Target, a cupin domain-containing protein from Paenibacillus: MTSHQTVPNERIVILNRYAEREWITVFPGEDVSIRVKGEDVNGEYTFLDLVEGPGKGTFIHYHEESDEIIHIIEGVAHIHLNGKEFDAVAGDIIVIPRGVAHGFINLTDSRLCMSIMYTPSGLENMFSDVIGKSKEEVVELVTTKYKTFIVGPLNNN

Starting binder, an 82-residue minibinder: MTREEYEREQERVFNGIFRVLAEVSEEYAERHGVSPKRLKKILRELKEEYREEAKKYNVLDSRQVSRLYNLVRKAVAARIEQ

The site joins a target helix carrying K135, E136, E137, V139 and E140 to strand residues Y62, I150, V151 and G152 and loop residues such as F59, E64 and P153. The binder meets it with its first and third helices. All structures and effects on binding here come from computation, with nothing measured at the bench. Each candidate is built on and compared with the template, the best design so far.

Candidate 1 carries E23K and R63H. Binder E23 lies against target F59 and forms a salt bridge with K135, while binder R63 lies against target Y62 and pairs with E64. The model suggests that these changes leave affinity far lower than before. K23 only grazes F59 and K135. H63 hydrogen bonds to Y62 and the G99 backbone but loses E64. The broken charge pairs are a likely cause, though their shares cannot be separated.

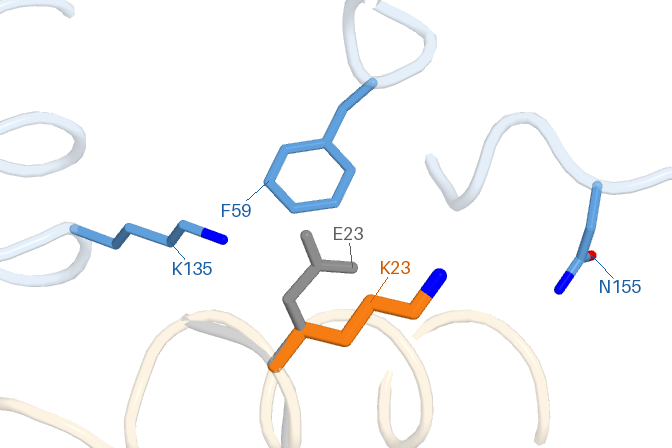
E23K near target F59, K135 and N155, with the old side chain in gray, the new one in orange and target residues in blue. In every panel, a dashed line is a polar contact in that particular model; a bond that most other predictions lack is treated as absent in the text.

Candidate 2 is S62P, at a binder serine touching target Y62 and V151. With proline in place, predicted binding stays about level, and the template is unchanged. P62 keeps Y62 and trades V151 for A101, so this spot seems to accept another compact residue.

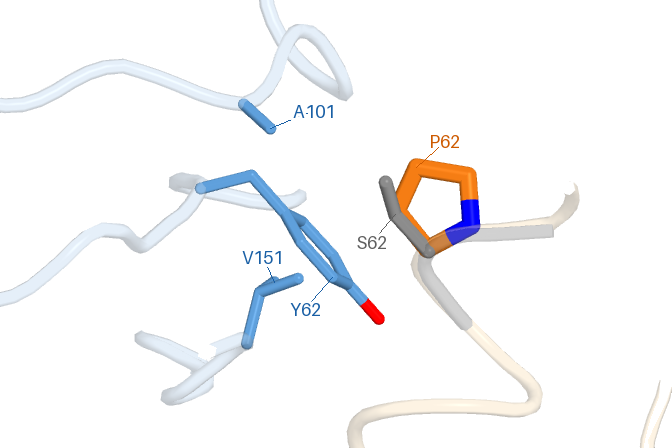
S62P with target Y62, A101 and V151.

Candidate 3 combines R63M and R73N. Binder R63 pairs with target E64, and binder R73 reaches across target V139 to form salt bridges with E136 and E140. As far as modelled binding goes, the combination is detrimental. M63 merely brushes Y62, and N73 has no stable partner. Neutral side chains probably cannot replace the attraction between these arginines and the target's glutamates.

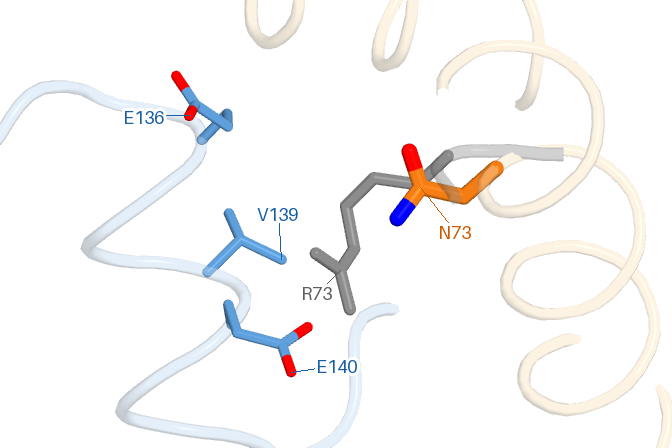
R73N with target E136, V139 and E140.

Candidate 4 makes E23G alone, at the binder glutamate that meets target F59 and K135. Next to the template, this variant is predicted to bind worse. Glycine loses F59 and the salt bridge, leaving only a faint contact with K135. The single change shows that E23 contributes, plausibly through charge and packing, although glycine also tends to loosen a helix.

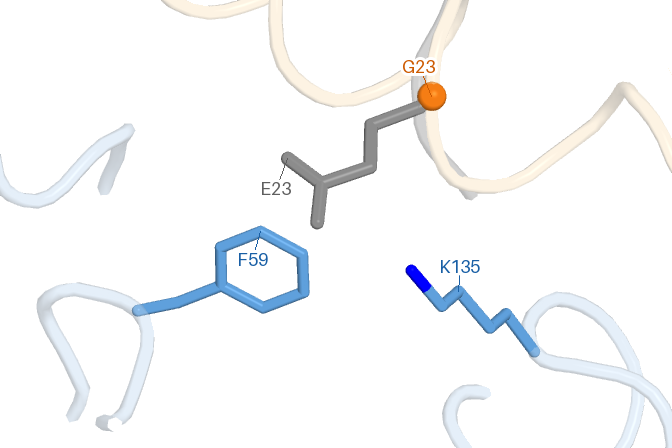
E23G with target F59 and K135.

Candidate 5 carries R12K and R63W. Binder R12 has no lasting target contact, while R63 engages target Y62 and E64. For this binder, the computed association is strongly disfavored relative to the template. K12 finds no partner either, and W63 loses the salt bridge and hardly reaches Y62. The contacts point toward position 63, where a bulky ring offers E64 no charge, but that change is not isolated.

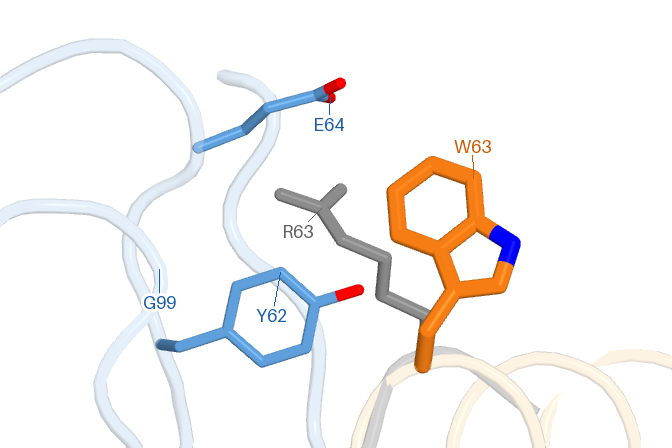
R63W with target Y62, E64 and G99.

Candidate 6 joins E23L to K74N. Binder E23 pairs with target K135, and binder K74 just skims target E140. The model suggests that affinity ends up lower than before. L23 makes only glancing contact with F59 and K135, and N74 has no steady partner. New hydrogen bonds from binder R19 to the target backbone at N155 and N157 do not compensate. As with lysine and glycine at 23, the missing negative charge may be responsible.

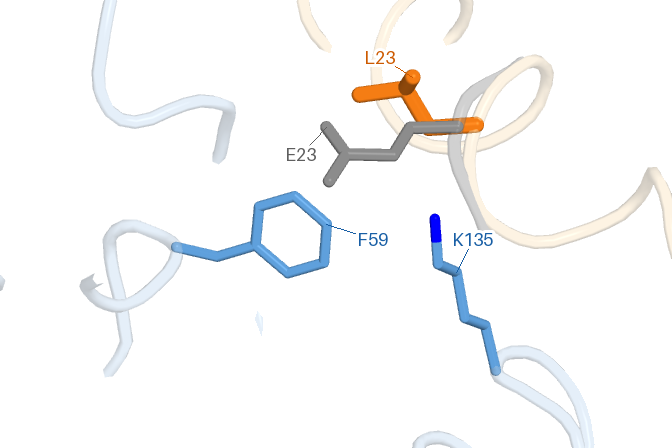
E23L with target F59 and K135.

Candidate 7 is T2S, in a loop at the binder's N-terminus with no stable target contact. With serine in place, expected binding stays about level, and the template stands. S2 also stays clear of the target, so the lost methyl group presumably matters little.

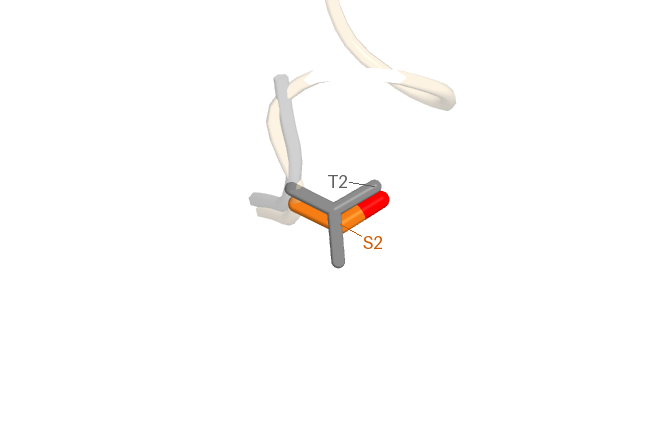
T2S, with no target residue near enough to be drawn.

Candidate 8 carries V24H and Y69V. Binder V24 nestles among target F59, K135, E136 and V139, with a backbone hydrogen bond to E136, and binder Y69 covers target V139 and I150. As far as predicted binding goes, the pair is highly detrimental. The model cannot place this binder reliably, so its contacts are unknown. Histidine may crowd a snug spot, valine may leave a gap, or both.

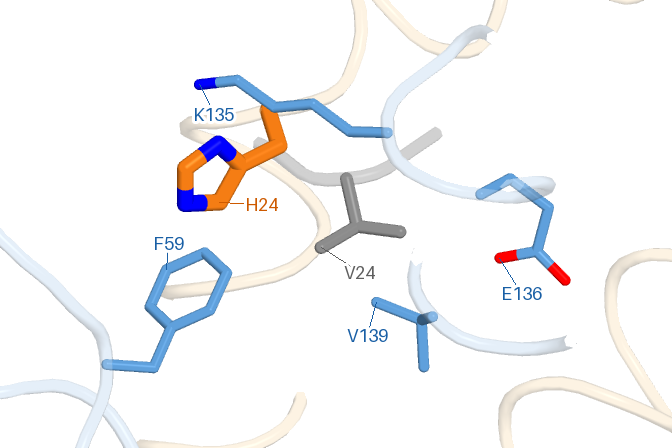
V24H, laid onto the template's pose, with target F59, K135, E136 and V139.

Candidate 9 combines G16L and R19Y. Binder G16 is just within reach of target P153, and binder R19 lightly touches P153, N155 and N157. Next to the template, the variant binds worse in the model. L16 now rests on P153, but Y19 has no steady contact, and binder S62 loses target Y62. These small shifts do not clearly explain the result.

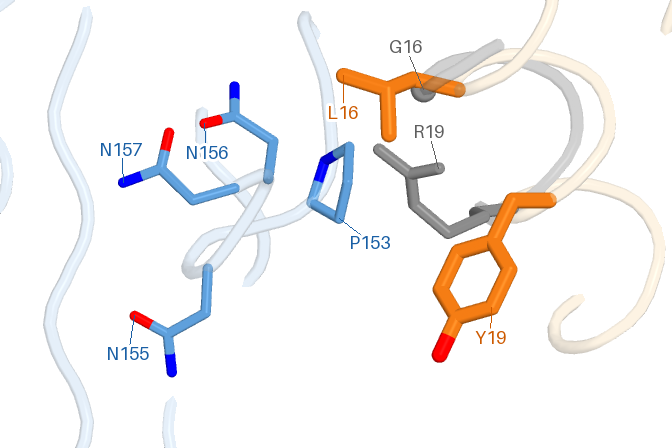
R19Y and G16L with target P153, N155, N156 and N157.

Candidate 10 makes S25R and Y69S. Binder S25 has no regular partner, while Y69 lies over target V139 and I150. The predicted association is heavily disfavored relative to the template. R25 gains contact with E136, but S69 loses V139 and scarcely reaches I150. Together with candidate 8, this suggests that the hydrophobic patch needs a large side chain at 69, although both candidates carry a second change.

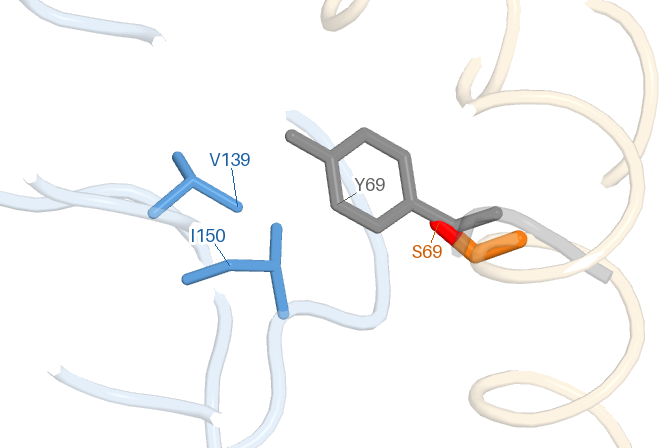
Y69S with target V139 and I150.

Candidate 11 carries V20L and L71I. Binder V20 sits against target F59, G152 and P153, and binder L71 makes no steady contact. The model suggests that the pair leaves affinity higher than before, and this becomes the template. L20 keeps the same partners, and I71 still has none. The longer leucine may fill this nonpolar surface more fully, but an effect of I71 within the binder cannot be excluded.

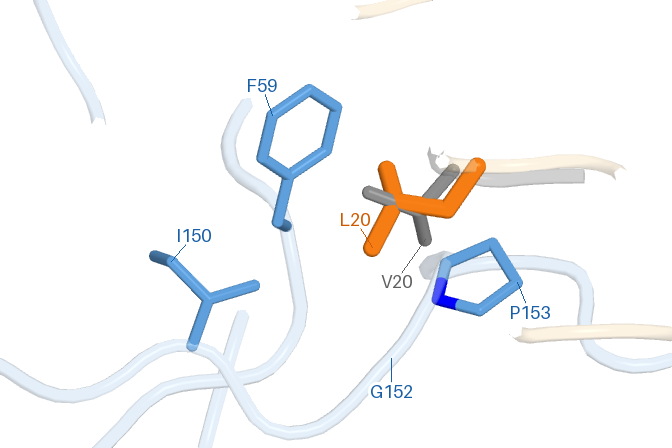
V20L with target F59, I150, G152 and P153.

Candidate 12 is R12H. In the new template, binder R12 leans on target N156 and hydrogen bonds to its backbone. With histidine in place, computed binding stays roughly level, and the change is not kept. H12 loses the contact, which implies that this link to the target's tail adds little.

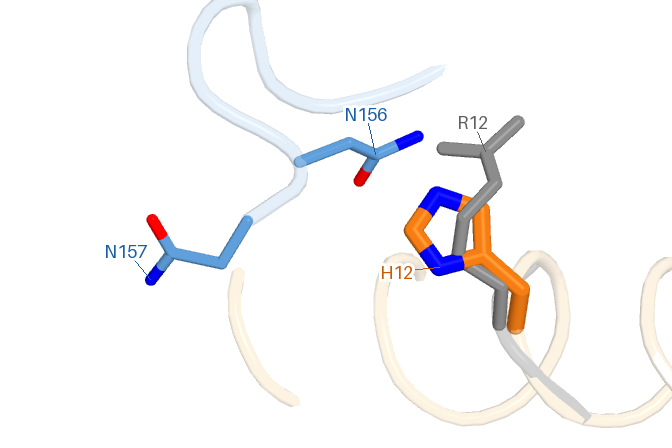
R12H with target N156 and N157.

Candidate 13 is A77V, at a binder alanine that only grazes target E136. As far as predicted binding goes, A77V is beneficial, and it joins the template. V77 settles against E136, binder R73 gains packing against the same residue, and binder K74 forms a salt bridge with target E140. The added methyl groups probably close a gap at the edge of the interface.

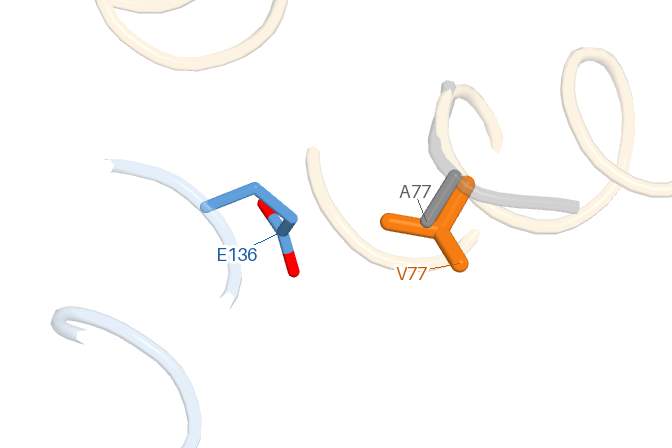
A77V with target E136.

Candidate 14 combines R31A and R73K. Binder R31 pairs with target E137, and binder R73 touches target V139 while bridging E136 and E140. Next to the template, this variant is expected to bind far worse. A31 loses its partner. K73 keeps V139 and the E140 bridge but lets go of E136, and binder K74 loses its own bridge. The acidic target helix appears to need these charge pairs, and arginine's broad tip may span glutamates better than lysine's does.

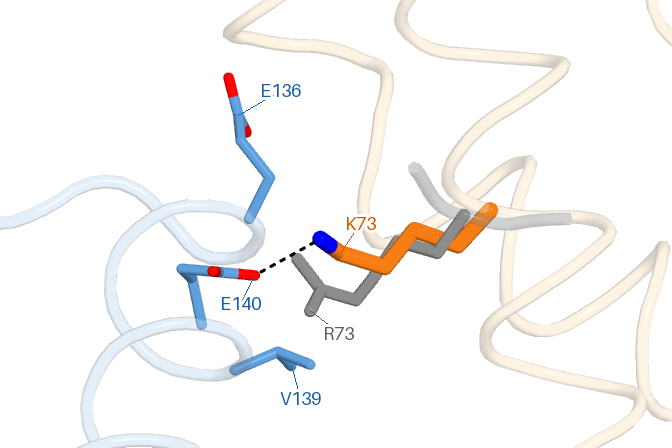
R73K with target E136, V139 and E140.

Candidate 15 carries L20W and V65Y. Binder L20 contacts target F59, G152 and P153, and binder V65 touches target V151. The modelled association is disfavored relative to the template. W20 adds I150, and Y65 adds G152 and a hydrogen bond to the V151 backbone. However, binder E23 and V24 lose F59, and V24 also loses V139. One or both rings may be wedging the first helix away from the target.

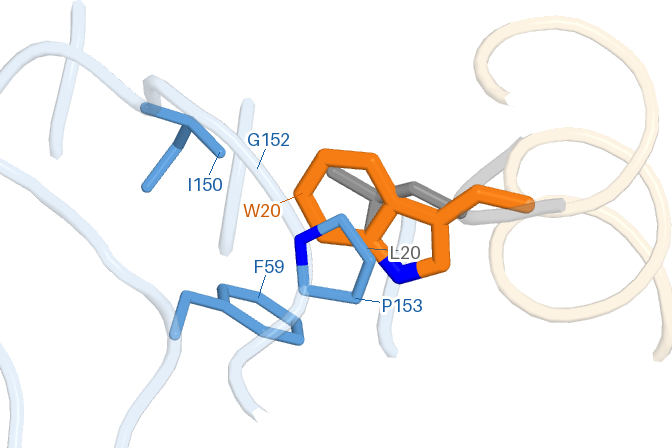
L20W with target F59, I150, G152 and P153.

Candidate 16 makes E27Y and S62L. Binder E27 rests on target S134, and binder S62 on target V151. The model suggests that affinity comes out lower than before. Y27 keeps S134, and L62 reaches Y62 and A101 as well as V151. Nearby, binder R63 loses Y62, and binder S66 loses its hydrogen bond to the I150 backbone. Leucine may displace its neighbors where the compact proline does not, though Y27 could also contribute.

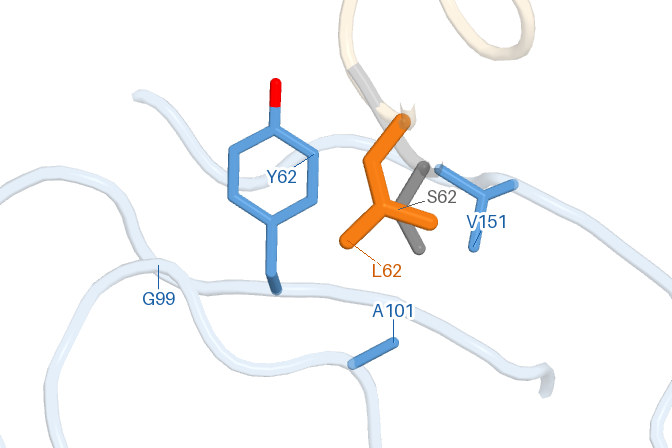
S62L with target Y62, G99, A101 and V151.

Candidate 17 combines L68F and Y69F. Binder L68 has no stable target contact, and Y69 covers target V139 and I150. With both phenylalanines in place, predicted binding rises, and this becomes the template. F69 keeps the same partners, while F68 has none on the target. Keeping the ring without its hydroxyl may suit this nonpolar patch, or F68 may firm up the binder's own packing.

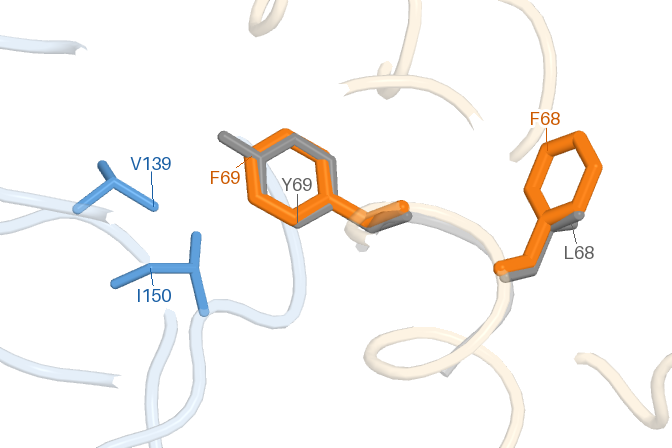
Y69F and L68F with target V139 and I150.

Candidate 18 is L20M, at the binder leucine facing target F59, G152 and P153. As far as computed binding goes, the change is about neutral, so leucine stays. M20 keeps those partners and adds I150. A flexible hydrophobic chain of similar size seems to serve equally well.

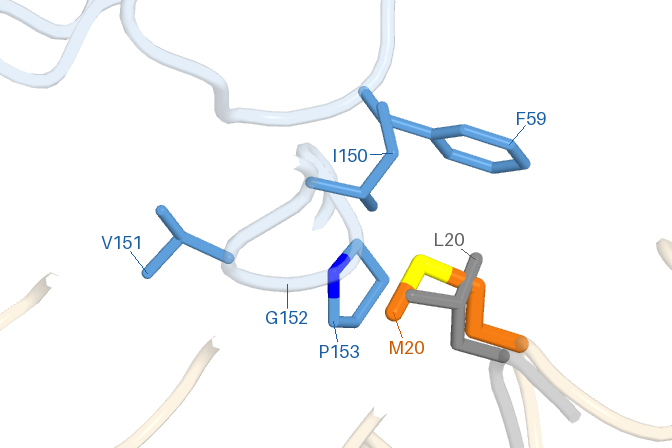
L20M with target F59, I150, V151, G152 and P153.

The best design overall is candidate 17, which carries V20L, L68F, Y69F, L71I and A77V. It has a confidently modelled interface and is predicted to bind far better than the starting binder.

Final binder: MTREEYEREQERVFNGIFRLLAEVSEEYAERHGVSPKRLKKILRELKEEYREEAKKYNVLDSRQVSRFFNIVRKAVVARIEQ

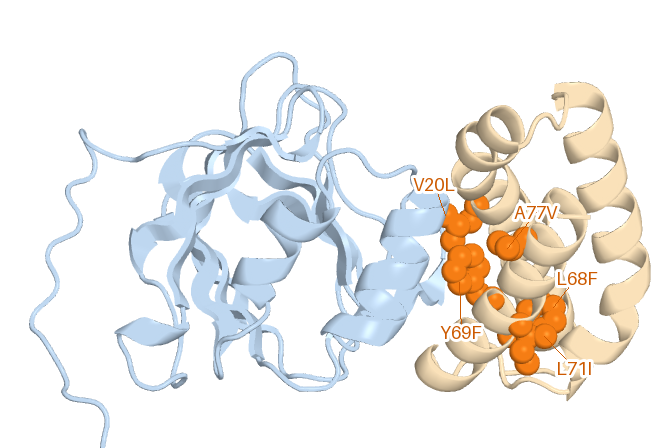
The final complex, with the target in pale blue, the binder in pale orange and side chains that differ from the start as orange spheres.

The predictions favor a binder that covers this target's nonpolar center and matches the charges around it. The center takes leucine or methionine at binder 20 against target F59, G152 and P153, valine at 24 between target F59 and V139, and an aromatic ring at 69 over target V139 and I150. Binder V65 and S66 hold the target strand at V151 and I150, a compact residue suits 62, and valine at 77 adds packing against target E136.

Around the center, the favored charges are glutamate at binder 23 for target K135, and arginines at binder 31 for target E137, at 63 for target E64, and at 73 for target E136 and E140. Binder positions 2 and 12 tolerate the single changes tried. The predictions argue against removing those salt bridges, shrinking 69, or adding bulk at 24, 62, or 20 and 65 together, though most of this evidence comes from paired changes. Extra contacts are not expected to help when they cost the established ones nearby.